# Notebook: a nanobody against a PqqD family protein from Hyphomicrobiales

The surface covered by this binder was a mixed one. Greasy and small side chains on the target's helices formed a shallow patch, acidic residues were scattered along its edge, and a strand and its adjoining loop offered polar groups and exposed backbone. The target was a PqqD family protein from Hyphomicrobiales, and the sequence used may be one domain of it. The binder was a nanobody, a single antibody domain that reaches its target mainly through three loops, CDR1, CDR2 and CDR3.

Every structure and every effect reported here was computed, not measured: likely, but unverified.

Target sequence: MPVDAQCLANSARAYAVSYRRIDGLECNELPEGCVVYDQAREQVHYLNRTATAVLDLCDGNRDADAIADLLQSVFSLPTPPRSDVADCLAALASQGLIEHRP

Starting nanobody: EVQLVESGGGLVQAGGSLRLSCAASGRTLSTVTVGWFRQAPGKERTFVARIERFFGDTYYADSVKGRFTISRDNAKNTVYLQMNSLKPEDTAIYYCAADENDRPDDLYDYWGQGTQVTVSS

Structure prediction before any mutation:
Amino acid sequence: MPVDAQCLANSARAYAVSYRRIDGLECNELPEGCVVYDQAREQVHYLNRTATAVLDLCDGNRDADAIADLLQSVFSLPTPPRSDVADCLAALASQGLIEHRP
Amino acid sequence: EVQLVESGGGLVQAGGSLRLSCAASGRTLSTVTVGWFRQAPGKERTFVARIERFFGDTYYADSVKGRFTISRDNAKNTVYLQMNSLKPEDTAIYYCAADENDRPDDLYDYWGQGTQVTVSS
């Protein structure tokens, strides 16, 4: 039974919560973000540029740390924006735009 | 539920400075977009500045750009508007407002009571 650093890393990641956009969202770009229409709930949501980026990264395969690391790279930030990402994910979840996946 | 309380208004000479404060309870201000608006006598309320929720990007009306600075202090749960090089045209009631979305218009969810700024020539 092979045990290595990659196997241990995968095991730790297996307990992390990943995030995915719900189905049926219609996203329309704006200069400073997007308008998201949820057809099933007949709701309109306005997201700024950075919240749109977080939503785009919610593909079902990323936990909050992975999203923060990617945003650090994309926006050339000095440190990963873990607190801002966590707040944003919580807000998107409360609006029904994303769901947790164990 | 967000409750917003403005302070720091007053009378100041042209060319002077004031710092307005918007203190919040009921919500962490980093999770809402906070804007400053102003209403001069006999005029409609107009946008002054905002700081966006989460990452804190800032935006300013052209008439105040370079003179006013919006900032957020998360430890004090307070948003500030530093107003420098004040002009008589800046005389208005200044309102703090918060929005749980990133709406592009002036339809914010929560509004403060306003604080008067008077700039004398």
């Amino acid at each position: 039974m092979p045990v290595d650093a990659q196997c241990l890393a995968n095991s730790a990641r297996a307990y992390a919560v990943s995030y995915r956009r719900i189905d049926g969202l219609e996203c329309n770009e704006l200069p400073e973000g997007c308008v998201v229409y949820d057809q099933a709930r007949e709701q309109v949501h306005y997201l700024n540029r950075t919240a749109t980026a977080v939503l785009d990264l919610c593909d079902g395969n990323r936990d909050a740390d992975a999203i923060a690391d990617l945003l650090q790279s994309v926006f050339s930030l000095p440190t990963p924006p873990r607190s801002d990402v966590a707040d944003c994910l919580a807000a998107l979840a409360s609006q029904g735009l994303i769901e947790h996946r164990p | 539920e967000v409750q917003l309380v403005e302070s720091g208004g007053g009378l100041v000479q042209a060319g002077g400075s004031l710092r307005l404060s918007c203190a919040a309870s009921g919500r962490t201000l980093s999770t809402v977009t906070v804007g400053w608006f102003r209403q001069a006598p006999g005029k409609e309320r107009t946008f002054v500045a905002r700081i966006e929720r989460f990452f804190g990007d800032t935006y300013y009306a052209d008439s105040v750009k370079g003179r006013f600075t919006i900032s957020r202090d998360n430890a004090k749960n307070t948003v500030y508007l530093q107003m420098n090089s004040l002009k008589p045209e800046d005389t208005a009631i200044y309102y703090c407002a918060a929005d749980e979305n990133d709406r592009p218009d002036d339809l914010y969810d929560y509004w403060g009571q306003g604080t008067q700024v008077t700039v004398s020539s």

Residues were numbered sequentially along each chain, not by an antibody scheme.

In the starting model, CDR2 did much of the work. Binder Phe54 lay against target Ala51, Asp87, Cys88 and Ala91, and its neighbor Phe55 against target Thr50, Pro81 and Asp84. Binder Arg50 formed a salt bridge with target Glu32, and binder Asp57 another with target Arg49. Binder Glu52 touched target Asn48 but sat close to Glu32, a like charge. In CDR3, binder Asp102 hydrogen-bonded to target Asn48, through both its side chain and its backbone, and paired backbone to backbone with target Tyr46. Binder Asn101 hydrogen-bonded to target Gln95, while Arg103 and Pro104 rested on Tyr46. Binder Thr31, in CDR1, met target Asp87.

Each mutant below was compared with the working design, meaning the best version so far.

## F55R

The first substitution put arginine at binder position 55 in CDR2, and predicted binding was sharply reduced. Phe55 had covered target Thr50, Pro81 and Asp84. With Arg55 the model no longer settled on a reliable placement, so no replacement contacts could be read. A likely reason is that a long, charged side chain was a poor substitute for a greasy ring on this patch, even with an acidic residue nearby. Phe55 stayed.

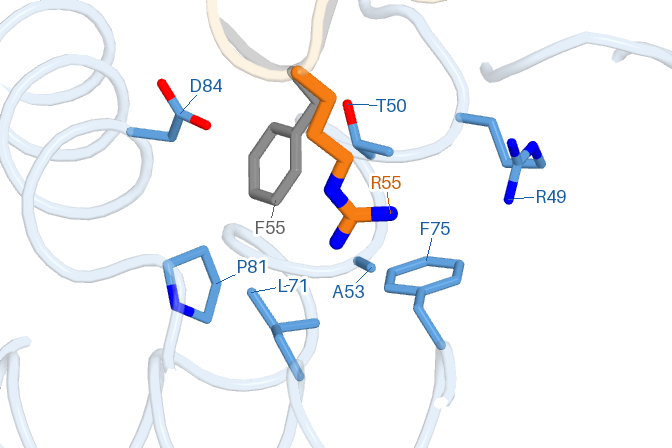
Close-up of F55R laid onto the earlier design's pose, with the old side chain in gray, the new one in orange, and target residues including Thr50, Pro81 and Asp84 in blue. Throughout, dashed lines are the polar contacts of just the one model drawn; the description keeps to bonds found in a majority of the models.

## F55G

Glycine at the same position also left predicted binding sharply reduced. This substitution removed the side chain altogether, and with it everything that had touched target Thr50, Pro81 and Asp84. Again the modelled complex was not trustworthy enough to give contacts. The probable cause was the loss of nonpolar bulk, since glycine had nothing to lay against the patch. The working design kept Phe55.

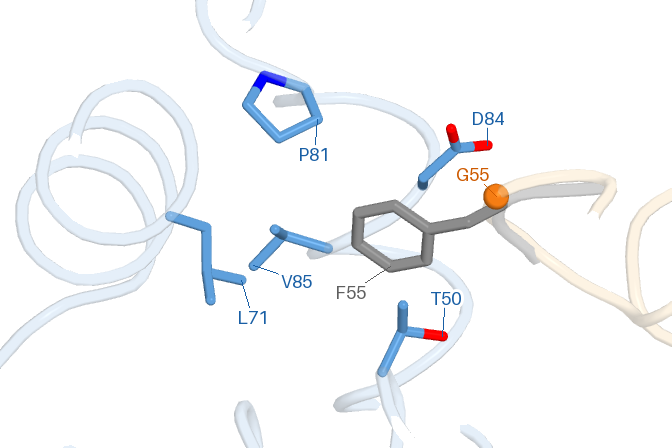
Close-up of F55G laid onto the earlier design's pose, with target residues including Thr50, Pro81 and Asp84.

## E100Y

Tyrosine replaced glutamate at binder position 100 in CDR3, and predicted binding was sharply reduced. Glu100 had only grazed target Gln95, so there was little direct contact to lose. The mutant gave no dependable arrangement against the target. The contacts did not explain so large an effect. Glu100 was retained.

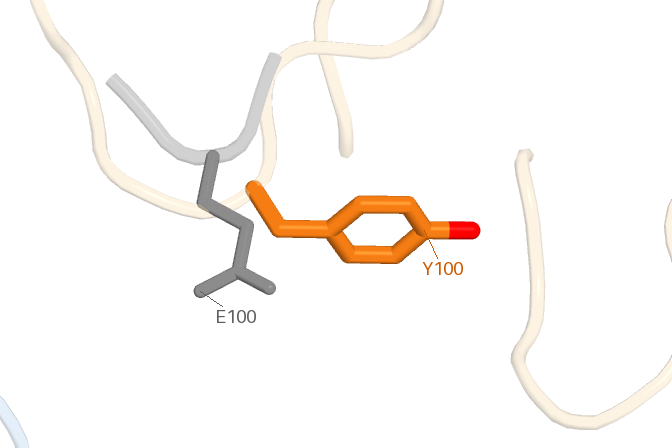
Close-up of E100Y laid onto the earlier design's pose, with no target residue close enough to be drawn.

## R103L

Leucine in place of Arg103, also in CDR3, left predicted binding essentially unchanged. Arg103 had rested on target Tyr46; Leu103 made no lasting contact with the target, and the nanobody adopted a different pose. The lost contact was therefore probably not essential, although the shift in pose made a residue-by-residue comparison uncertain. With no gain to carry forward, the working design kept Arg103.

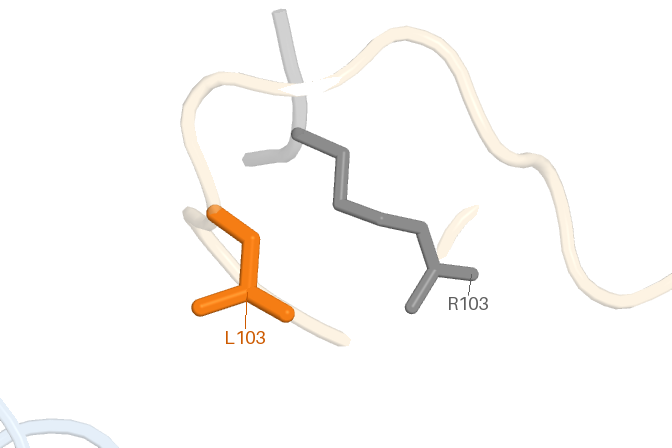
Close-up of R103L with the old binder laid onto the new pose, with no target residue close enough to be drawn.

## D102L

Leucine at binder position 102 reduced predicted binding. Asp102 had been the main CDR3 anchor, touching target Leu47 and Asn48, hydrogen-bonding to Asn48 and pairing with the backbone of Tyr46. None of this could be confirmed in the mutant, whose placement was unreliable. The likely problem was polarity: leucine has similar bulk, but its side chain cannot form hydrogen bonds. Asp102 stayed.

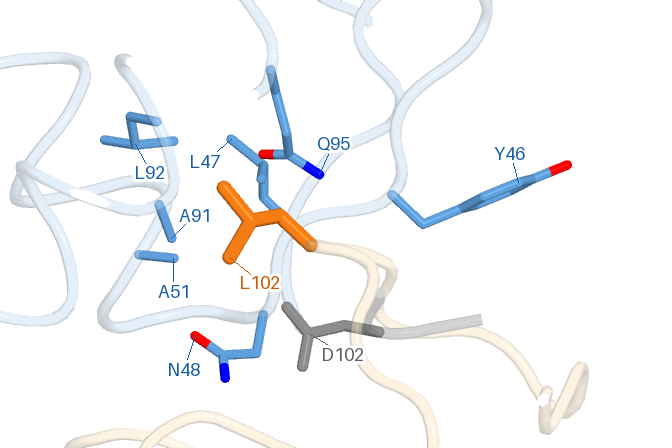
Close-up of D102L laid onto the earlier design's pose, with target residues including Tyr46, Leu47 and Asn48.

## F55L

Position 55 was revisited with leucine, and this time predicted binding was improved. Leu55 kept the contacts with target Thr50, Pro81 and Asp84 and added Phe75 and Leu77. Elsewhere, binder Phe54 gained Thr50 but gave up Ala51 and Ala91, and Asp102 lost its backbone pairing with Tyr46. The gain plausibly came from a side chain that was still nonpolar but smaller than phenylalanine, and so better suited to the greasy residues around it. Leu55 was carried forward.

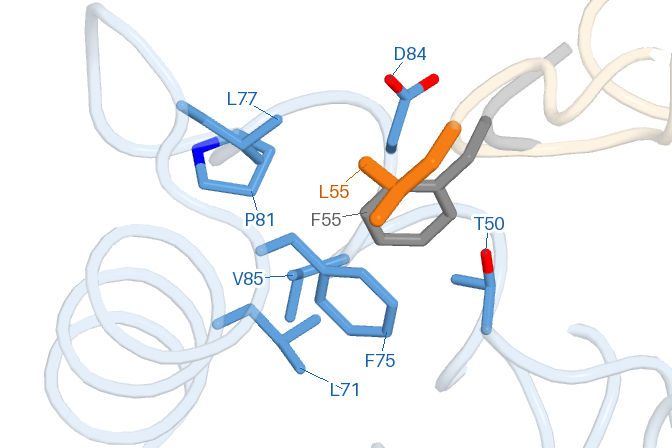
Close-up of F55L, with target residues including Thr50, Phe75, Leu77, Pro81 and Asp84.

## D102S

With Leu55 in place, serine was tried at position 102, and predicted binding was sharply reduced. Asp102 was then touching target Tyr46, Leu47 and Asn48, with its side chain hydrogen-bonded to both the backbone and the side chain of Asn48. The serine mutant yielded no pose that could be relied on. Serine can form hydrogen bonds, but it is shorter and uncharged, so it probably could not stand in for aspartate here. Asp102 was kept.

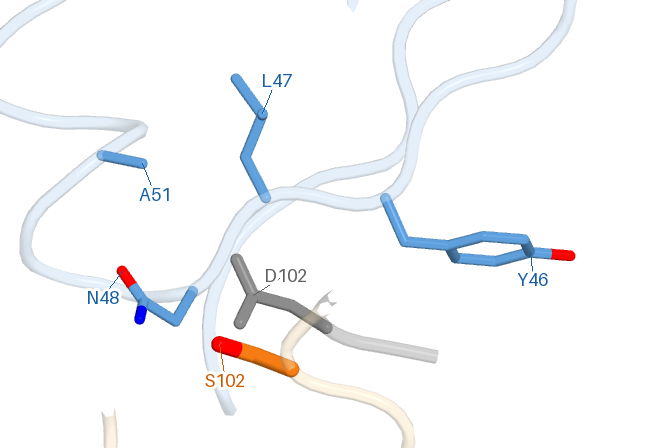
Close-up of D102S laid onto the earlier design's pose, with target residues Tyr46, Leu47, Asn48 and Ala51.

## E52D

Aspartate replaced glutamate at binder position 52 in CDR2, and predicted binding was improved. Glu52 had touched target Asn48 while crowding the like-charged Glu32. Asp52 kept the contact with Asn48, and the close approach to Glu32 disappeared. The shorter acid probably eased that repulsion without giving up its own negative charge. Asp52 joined Leu55 in the working design.

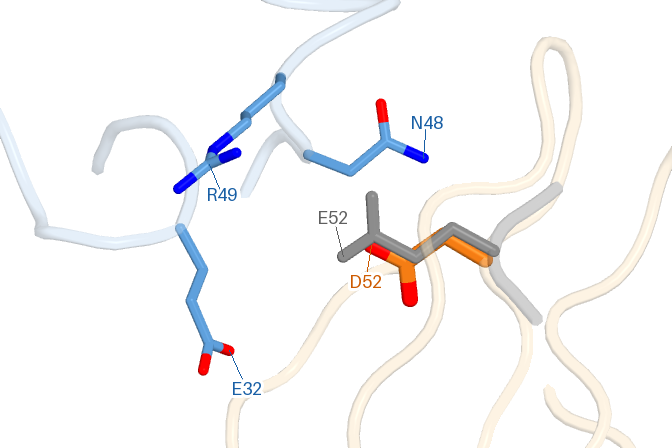
Close-up of E52D, with target residues Glu32, Asn48 and Arg49.

## D52N

Next came asparagine at the same position, and predicted binding was sharply reduced. Asp52 had lain against target Asn48; for Asn52 the model offered no clear binding arrangement. The two side chains are almost the same size, so the missing negative charge is the likeliest culprit, though the single contact with Asn48 did not show why that charge mattered. Asp52 remained.

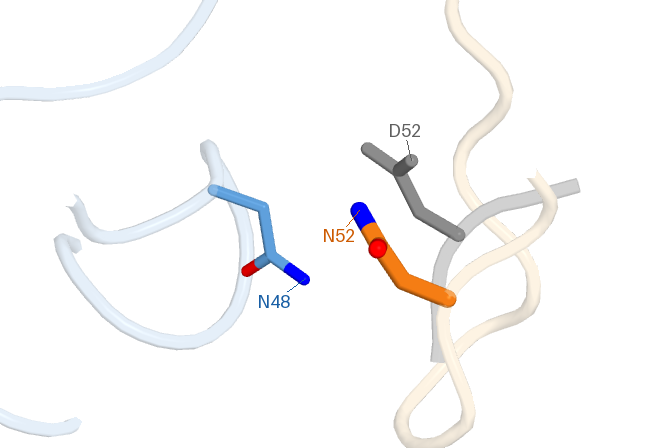
Close-up of D52N, with target residue Asn48.

## R103P

Proline was placed at binder position 103, and predicted binding was improved. Arg103 had rested on target Tyr46, whereas Pro103 had no lasting contact with the target. Around it, binder Phe54 gained target Asp84 and Asp102 no longer touched Tyr46. The contacts did not clearly account for the benefit. Proline does stiffen a backbone, which may have helped the loop, but that remained a guess. Pro103 was carried forward with Leu55 and Asp52.

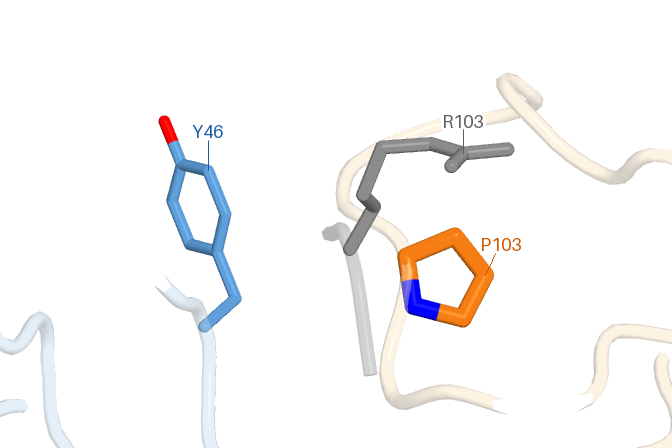
Close-up of R103P, with target residue Tyr46.

## E100D

Shortening Glu100 to aspartate sharply reduced predicted binding. In the working design Glu100 had no steady contact with the target, yet the mutant lost its well-defined placement. Aspartate preserved the charge, so charge alone could not explain the preference for glutamate, and the contacts offered no other reason. Glu100 stayed.

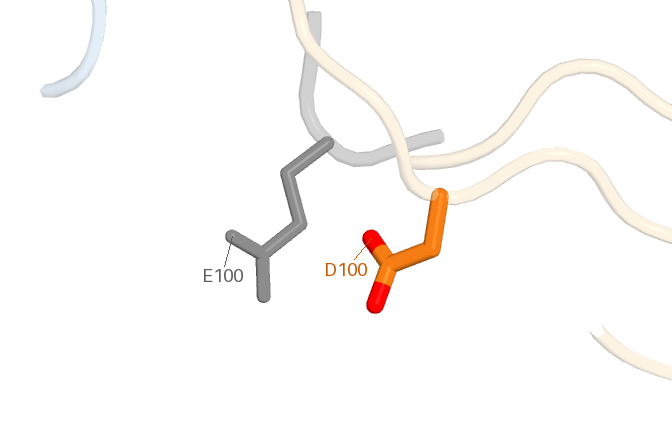
Close-up of E100D, with no target residue close enough to be drawn.

## D102S with Leu55, Asp52 and Pro103

Serine was tested again at position 102, now in the newer background, and predicted binding was once more sharply reduced. This time the mutant's contacts could be read. Ser102 still touched target Asn48 and paired backbone to backbone with Tyr46, but it lost Leu47 and both side-chain hydrogen bonds to Asn48. The backbone pairing evidently did not make up for them, and serine's shorter reach is a reasonable explanation. Asp102 was retained.

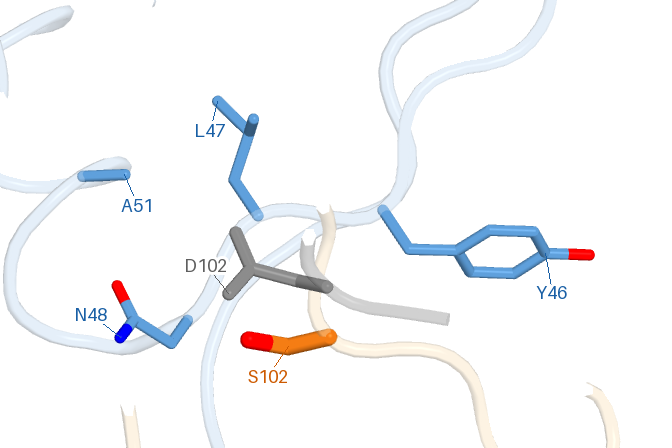
Close-up of D102S in the newer background, with target residues Tyr46, Leu47, Asn48 and Ala51.

## N101H

Histidine at binder position 101 reduced predicted binding. Asn101, hydrogen-bonded to target Gln95 in the starting model, by now made only slight contact with it. His101 lay more fully against Gln95, but binder Phe54 lost its contact with target Asp84. The bulkier ring may have cost more at Phe54 than it earned at Gln95. Asn101 was kept.

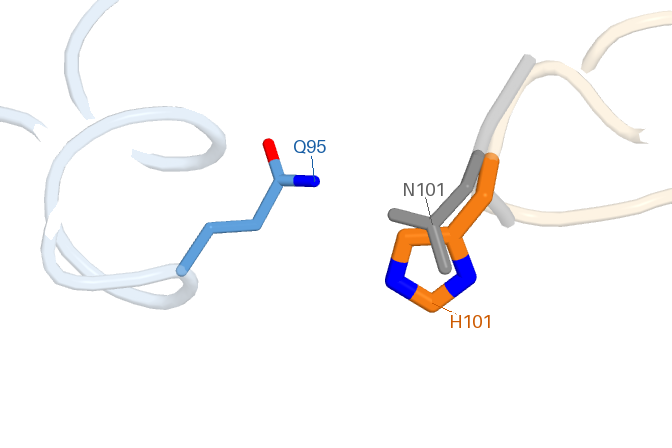
Close-up of N101H, with target residue Gln95.

## F54W

Tryptophan replaced Phe54 in CDR2, and predicted binding was reduced. Phe54 had touched target Thr50, Asp84, Asp87 and Cys88. Trp54 kept all of these, added Asn48, Ala51 and Ala91, and hydrogen-bonded to Asp87. Binder Leu55 also gained a backbone hydrogen bond to Thr50, and Asp57 touched Arg49. In CDR3, however, Asp102 lost Leu47 and its hydrogen bond to the backbone of Asn48, and Pro104 lost Tyr46. The larger ring system probably improved its own contacts at the expense of CDR3. Phe54 stayed.

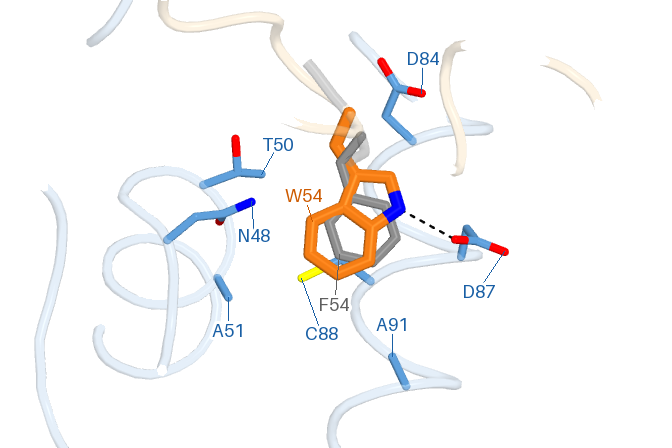
Close-up of F54W, with target residues including Asn48, Thr50, Asp84, Asp87 and Cys88.

## F54T

Threonine at the same position sharply reduced predicted binding. The contacts of Phe54 with target Thr50, Asp84, Asp87 and Cys88 had no readable counterpart, because the mutant's pose was too uncertain. Threonine is much smaller and has no aromatic ring, so it probably left this part of the patch poorly covered. The working design retained Phe54.

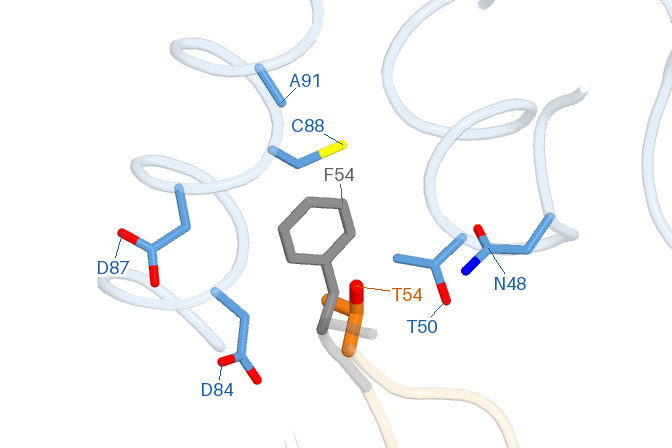
Close-up of F54T, with target residues including Thr50, Asp84, Asp87 and Cys88.

## L55S

Serine replaced Leu55, and predicted binding was sharply reduced. Leu55 had lain against target Thr50, Phe75, Leu77, Pro81 and Asp84; the model could not place the serine mutant with any assurance. A small, polar side chain was probably a poor match for the greasy residues that leucine had covered. Leu55 was kept.

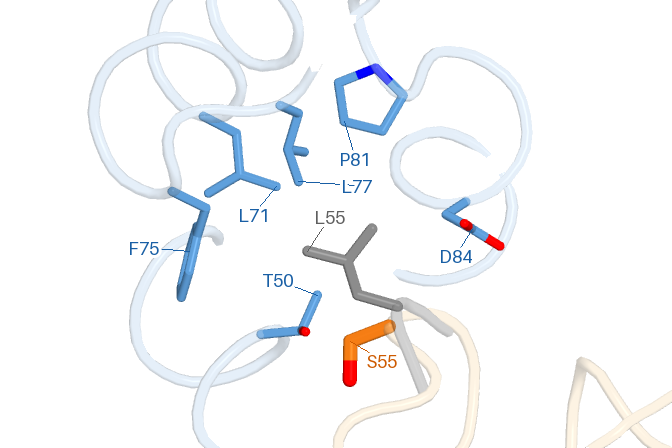
Close-up of L55S laid onto the earlier design's pose, with target residues including Thr50, Phe75, Leu77, Pro81 and Asp84.

## The final design

The best design overall carried F55L, E52D and R103P, and its predicted binding was greatly improved over the starting nanobody.

Final nanobody: EVQLVESGGGLVQAGGSLRLSCAASGRTLSTVTVGWFRQAPGKERTFVARIDRFLGDTYYADSVKGRFTISRDNAKNTVYLQMNSLKPEDTAIYYCAADENDPPDDLYDYWGQGTQVTVSS

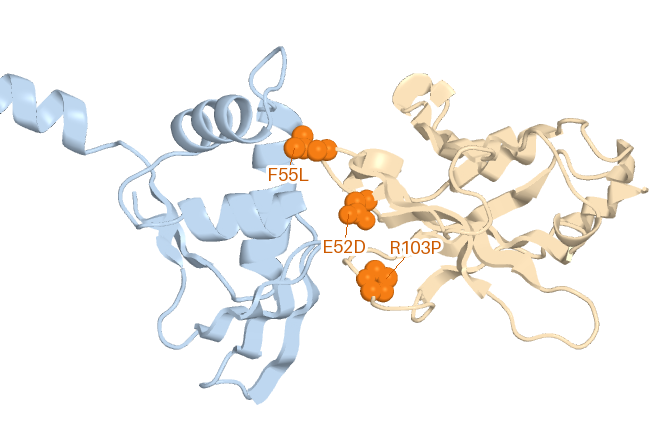
The whole final complex, with the target in pale blue, the binder in pale orange, and the side chains that differ from the start as orange spheres.

## What this target wants from a binder

The predictions favored a greasy CDR2 tip against the target's helical patch. At binder position 55, leucine did better than phenylalanine, while arginine, glycine and serine all failed badly, so a medium-sized nonpolar side chain looked best. At position 54, phenylalanine was preferred: threonine was probably too small, and tryptophan gained contacts of its own while CDR3 lost some.

Position 52 called for a short acid. Aspartate avoided crowding target Glu32, yet removing the charge with asparagine was costly. In CDR3, position 102 needed aspartate, whose side chain held target Asn48; leucine and serine were both poor replacements.

Other positions gave less certain lessons. Proline was favored at 103 and leucine was neutral, but leucine was tested only in the starting background, and neither held a steady contact. Glutamate at 100 was best left alone, for reasons the contacts did not reveal, and histidine at 101 was unhelpful despite touching more of Gln95. The salt bridges from binder Arg50 to target Glu32 and from binder Asp57 to target Arg49 persisted in the final model. They seem sensible to preserve, although neither was tested by substitution.

The broader caution was that more contact at one residue did not guarantee better predicted binding. Changes were favored when they suited the local surface and left the anchors in CDR2 and CDR3 working together.